# Fitting a two-helix minibinder to a HEPN domain

A tyrosine stands out from one of this target's helices, offering a binder both a flat ring to lean on and a polar tip. The target is a RiboL-PSP-HEPN domain-containing protein from Alphaproteobacteria, possibly just one domain of it. Our binder has 77 residues and folds into two helices.

The target sequence: MVEVTLNQLPVHSALTMGKAETLTEFLNSCAAQVDNYIANEAIKAFVLTFDGMFERQLRRWSIEHHVREEDWKKLIKKCINIGSHRLAENKIDDVLIEMHDVANVVRHGDGPSCKKLRTHAPHLWGNPPFDCYDLVPGNVPVSDEIRIQSNDLRRYARAIFRFWGHMDTLPDAALDCSY

The starting binder: DDDDDDDDDDGKFEIIIFLFQFVRNMGNNLLKKFVKIAKEKNDENNLNKLYKGYKDFIKVIKDMFKIILDIIYIIFS

In silico complex, binder last:
């Protein structure tokens, strides 16, 4: 179901390289850049939704297991300590932390979260396709240069699924904790 | 238990796709207005002026998306 919806994300339009020489070429370039910007922003909306969904699930699980913590990063660490050391061994928590940091960058722009994310997940600023460029040169915030790919979204979704696969197999959780 | 996908998560992603199609349509309409103004005022020799107009246009689009992402965050988190 999520995979079908991911396949419906807007895709990039081809962008002609170089300066436009005619009004028609200029307008086609503008339309392609708008399409590409919208596609990049749609992926950001998906990350925000994945992060919010996971946090809601995590906080519900934490109440059921008597974990109290307001800070997200402390919360996931406490839950992992109770749940399964295999999450850390499989680096699932690293992927979920990356997802959360991406969501923070999307929400807040440049800042400490962006600086940390560029260090820990440089591939998000790697070699993105030529998709959006300022036809009139100007400053672009580093956070606006993030490029989240559909495969990153799939990786985040799989990490969420795998996280709950490990956490819900705990004897207490499997027997009766929900509900 | 398993599931707690019981919130309408597919509906949330479908709403996101709908919102982005809506803003794309609005962006296309604004681009058509920009085209009309450019044709009334310029020939091909005025492309440098059109780059400035495009920068202002894309800023409007970016501002609209900042609002949309804030709304998505509020509703879905």

Every structure here comes from a model, and every effect on binding is computed from it rather than measured. Each trial mutates the best design so far, which we call the template.

## The margins of the interface

We begin with Asp4→Ala + Ile72→Met + Ser77→Glu. The binder's Asp4 has no steady partner, its Ile72 grazes target Ala45 and Thr49, and its terminal Ser77 grazes target Gly52. This form is predicted to grip the target less tightly, so the template stays. The model cannot place it with confidence, and we cannot single out a responsible mutation.

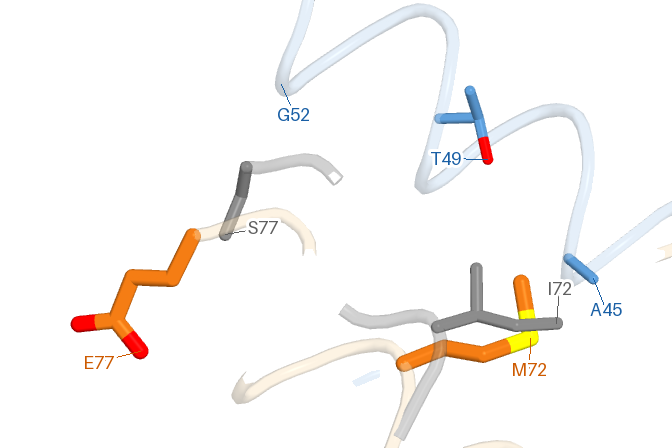
Ile72→Met and Ser77→Glu near target Ala45, Thr49 and Gly52, with old side chains in gray, new ones in orange and target residues in blue. Each close-up shows one of several predicted models, with close polar atoms joined by dashes; a bond that most other predictions lack is treated as absent in the text.

Let's talk about Glu44→Lys, in the loop between the binder's helices, where the glutamate brushes target Leu23. Predicted binding hardly changes, and we keep the template. The lysine finds no lasting partner, which suggests that the sign of the charge matters little here.

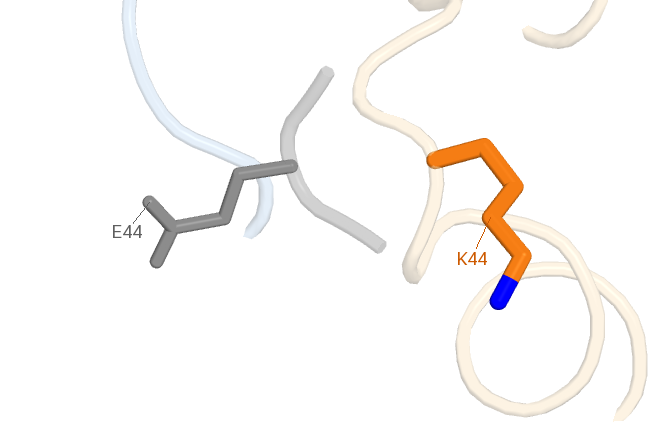
Glu44→Lys, with the old binder laid onto the new pose and no target residue near enough to draw.

Next is Asp9→Met, early in the first helix, where the aspartate rests against target Met53. The computed verdict is neutral, and the aspartate stays. Methionine rests on the same residue, so a greasier side chain apparently adds little.

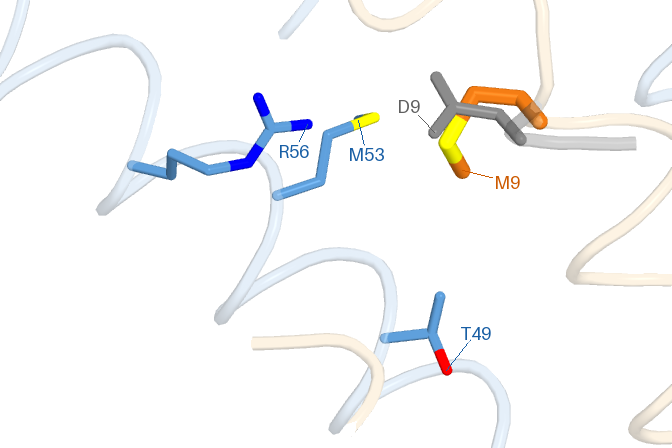
Asp9→Met beside target Thr49, Met53 and Arg56.

Tyr73→Met takes us to the end of the second helix, where the tyrosine lies against target Arg107 and hydrogen-bonds to it. For this variant, the predicted strength of binding shrinks, and we set it aside. No reliable pose emerges. A plausible reason is that methionine offers the arginine no good polar partner.

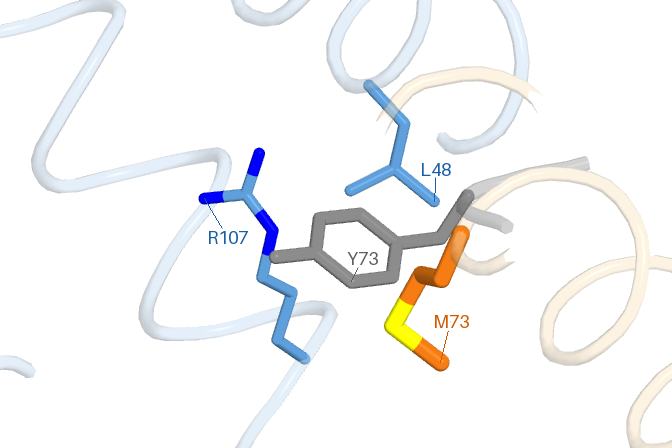
Tyr73→Met with target Leu48 and Arg107.

We return to the loop with Glu44→Tyr, again replacing the glutamate that brushes target Leu23. With this mutation, affinity is expected to decrease, so the template holds. The model settles on no trustworthy arrangement. Since lysine is tolerated, the loop may prefer a flexible, charged side chain to a bulky ring.

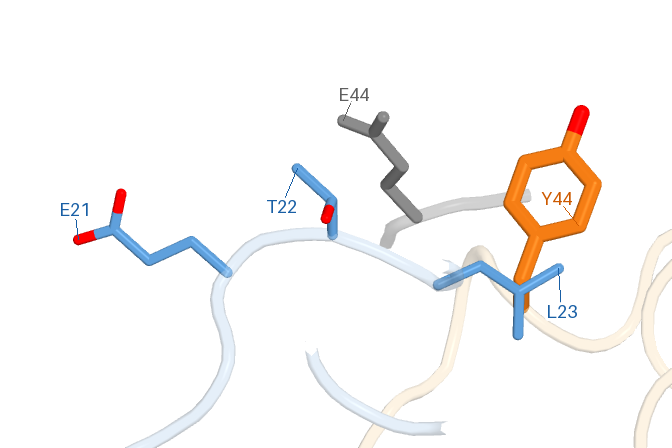
Glu44→Tyr, laid onto the earlier design's pose, near target Glu21, Thr22 and Leu23.

## The face of the second helix

Now Lys62→Gln. This binder lysine lies against target Tyr37, the tyrosine we opened with. The glutamine form is modelled to hold the target less tightly and is dropped. Its pose is uncertain, but lysine's long chain and positive charge both suit an aromatic ring, and glutamine may be a poor substitute for either.

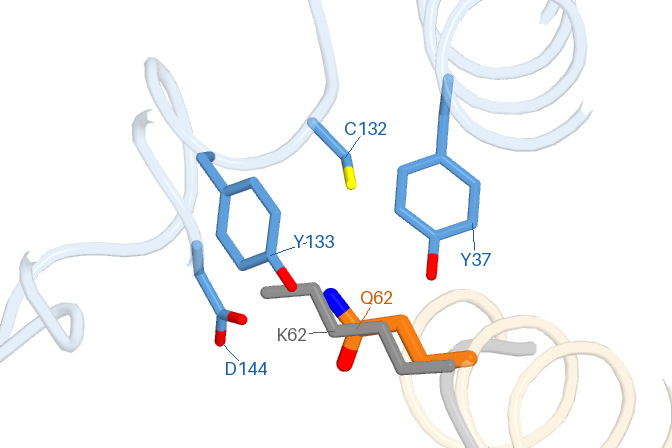
Lys62→Gln with target Tyr37, Cys132, Tyr133 and Asp144.

Consider Phe76→Asp, near the binder's C-terminus, where the ring only skims target Thr49. It hurts predicted binding, so the phenylalanine remains. We get no dependable pose, and such a light contact explains little. Perhaps the ring covers surface where a small, charged group would be costly to bury.

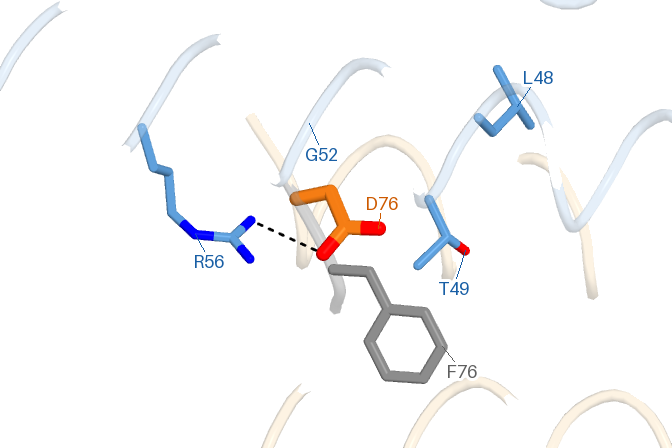
Phe76→Asp among target Leu48, Thr49, Gly52 and Arg56.

Ile58→Phe changes the middle of this helix, where the isoleucine just reaches target Val34. The computed verdict is stabilizing, and this becomes the template. The phenylalanine lies against target Gln33, Val34 and Tyr37. The larger ring probably fills space that isoleucine leaves open, while adding an aromatic neighbor for the tyrosine.

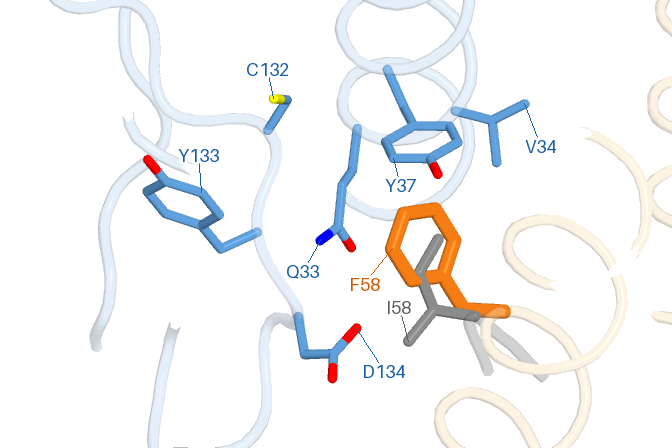
Ile58→Phe beside target Gln33, Val34 and Tyr37, with Cys132, Tyr133 and Asp134 also drawn.

## The first helix and its neighbor

Phe20→Ile makes the opposite exchange in the first helix, where the ring sits on target Ile38, Glu41 and Ala42. Here the predicted strength of binding grows, and we carry the mutation forward. Isoleucine nestles against target Ala42 and Phe46. Binder Gln21 now hydrogen-bonds to target Gln8, binder Arg24 bonds to that residue's backbone, and binder Phe76 reaches target Arg56. Some second-helix contacts fall away, so the smaller side chain seems to let the whole binder settle differently.

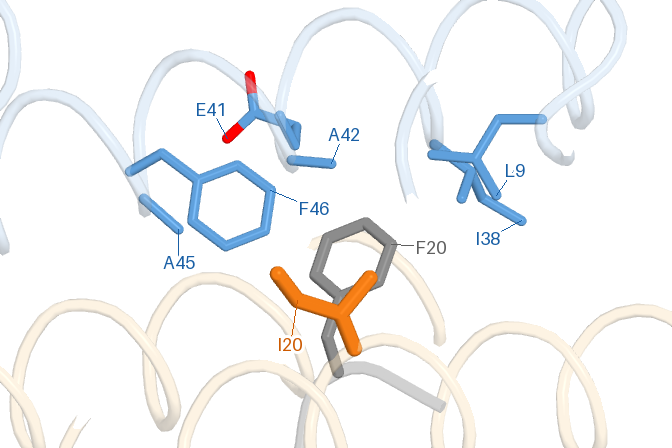
Phe20→Ile among target Leu9, Ile38, Glu41, Ala42, Ala45 and Phe46.

Across on the second helix, we try Tyr51→Arg. The tyrosine touches target Phe26 and Leu135 and hydrogen-bonds to the backbone of target Val136. Modelled affinity stays put, as does the template. Arginine keeps the Phe26 contact and bonds to the backbone of target Ala20 instead, apparently an even trade.

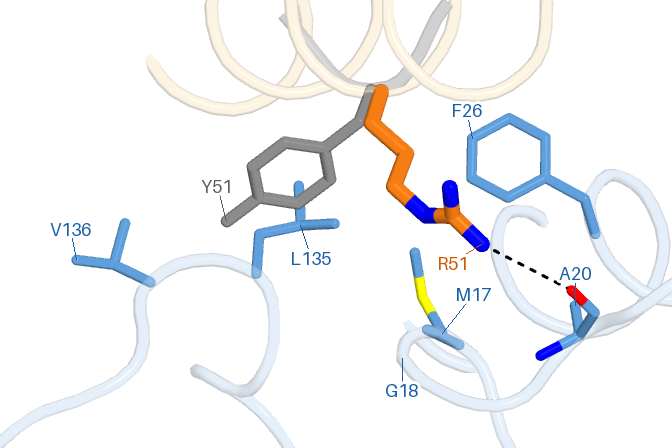
Tyr51→Arg near target Ala20, Phe26, Leu135 and Val136.

Asp10→Pro replaces a first-helix residue that has no steady target contact in this template. The proline form is predicted to grip less tightly, and we leave it behind. Proline does touch target Met1, but binder Glu14 and Ile17 lose that residue, and binder Asp5 loses its salt bridge to target Arg60. Lacking a backbone NH, proline probably distorts this stretch of helix.

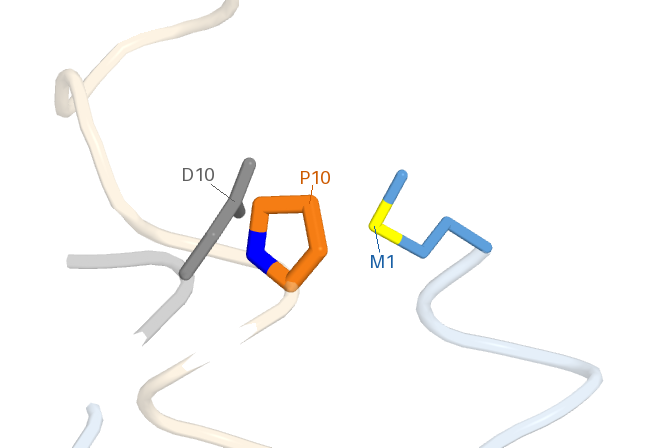
Asp10→Pro next to target Met1.

Let's look at Arg24→Lys. The binder's arginine lies along target Leu9 and Ile38 while bonding to the backbone of target Gln8. The mutation hurts computed binding, so arginine stays. Lysine keeps only Ile38, and binder Gln21 also loses its bond to Gln8. The charge is unchanged, so arginine's reach and broad hydrogen-bonding tip likely matter in this template.

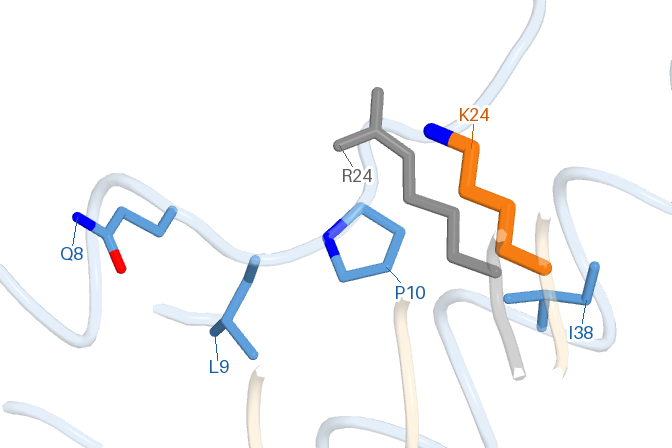
Arg24→Lys with target Gln8, Leu9, Pro10 and Ile38.

One turn away, Gln21→Leu replaces the binder side chain that hydrogen-bonds to target Gln8. The prediction is neutral, and the template is unchanged. Leucine lightly brushes target Thr5, Gln8 and Leu9. The glutamine's bond appears dispensable, perhaps because water serves about as well.

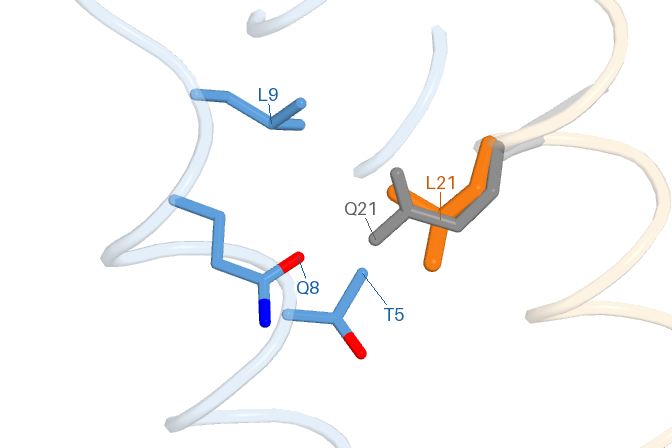
Gln21→Leu near target Thr5, Gln8 and Leu9.

## Across both helices

Now take Phe13→Leu + Gln21→Leu + Tyr73→Glu. The binder's Phe13 contacts target Val2, Thr49, Phe50 and Met53, its Gln21 bonds to target Gln8, and its Tyr73 by now only grazes target Arg107. Predicted binding strengthens, and this trio enters the template. Leu13 sits against target Met1, Val2 and Phe46, Leu21 rests on target Thr5, and Glu73 forms a salt bridge with Arg107.

Glutamate supplies the polar partner that methionine could not, and leucine may fit position 13 more comfortably than a ring. Gln21→Leu was neutral alone, but we cannot apportion the credit within the combination.

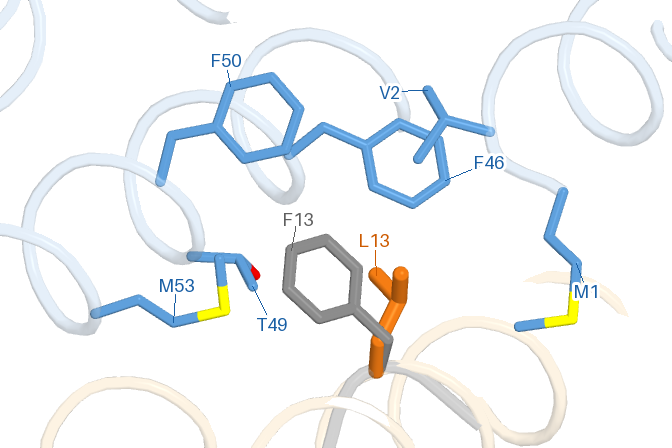
Phe13→Leu among target Met1, Val2, Phe46, Thr49, Phe50 and Met53.

Next comes Arg24→Lys + Asn42→Gly + Asn48→Asp. The binder's Arg24 still meets target Leu9, Ile38 and the Gln8 backbone. Its loop residue Asn42 skims target Leu23, and its Asn48, on the second helix, has no steady partner. Affinity is expected to stay about the same, so none of these is adopted. Lys24 loses the backbone bond but touches target Pro10 and Ile38, while Gly42 and Asp48 make no lasting contact. The earlier cost of lysine may depend on the template, or its companions may offset it.

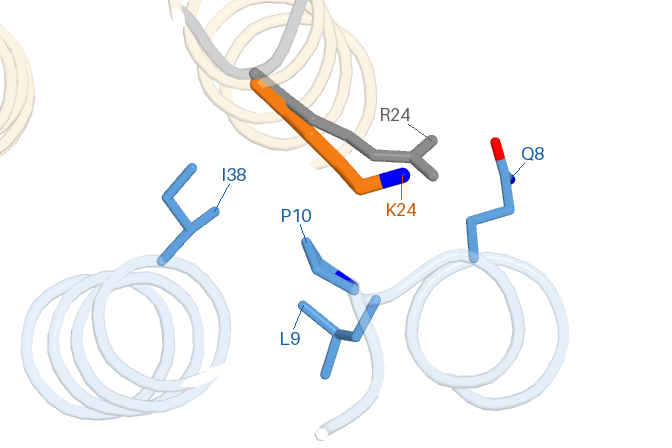
Arg24→Lys beside target Gln8, Leu9, Pro10 and Ile38.

We revisit Tyr51→Arg, with the binder's tyrosine now touching target Phe26 and bonding to the backbone of target Gly18. This form is predicted to grip about as tightly, and the tyrosine stays. Arginine again pairs Phe26 with the backbone of target Ala20, suggesting that either side chain can combine packing with a hydrogen bond here.

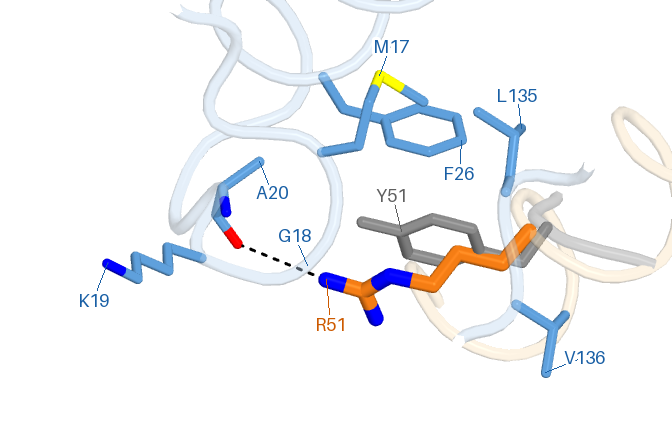
Tyr51→Arg near target Gly18, Lys19, Ala20 and Phe26.

## The whole interface

The best design carries Phe13→Leu + Phe20→Ile + Gln21→Leu + Ile58→Phe + Tyr73→Glu. It is predicted to bind far better than the start, with a confidently modelled interface.

Its sequence: DDDDDDDDDDGKLEIIIFLILFVRNMGNNLLKKFVKIAKEKNDENNLNKLYKGYKDFFKVIKDMFKIILDIIEIIFS

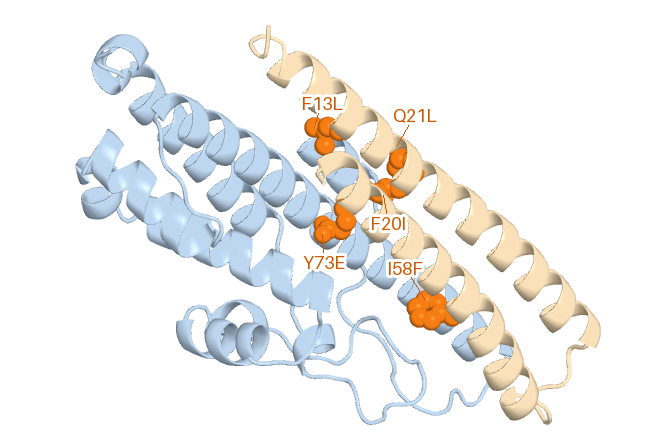
The final complex, with the target in pale blue, the binder in pale orange and side chains that differ from the start as orange spheres.

So what does this target want? The predictions favor a long hydrophobic face with side chains sized to each spot. On the binder's first helix, that means aliphatic residues around target Phe46: isoleucine at 20, along with Ile17 and Leu13, though the leucine was tested only in combination. On the second, they favor phenylalanine at 58 and lysine at 62 against target Tyr37, and phenylalanine at 76. Binder Phe34, Tyr54, Phe57, Ile61, Phe65 and Leu69 extend the modelled interface but were never varied.

Among polar contacts, the predictions favor a partner for target Arg107 at binder position 73, glutamate in the best design, and arginine as the safer choice at 24. Binder Asp5 and Asp9 pair with target Arg60 and Arg56, although position 9 also accepts methionine. Position 51 takes tyrosine or arginine, and 21 takes glutamine or leucine. The models argue against proline at 10, tyrosine at 44, glutamine at 62, methionine at 73 and aspartate at 76.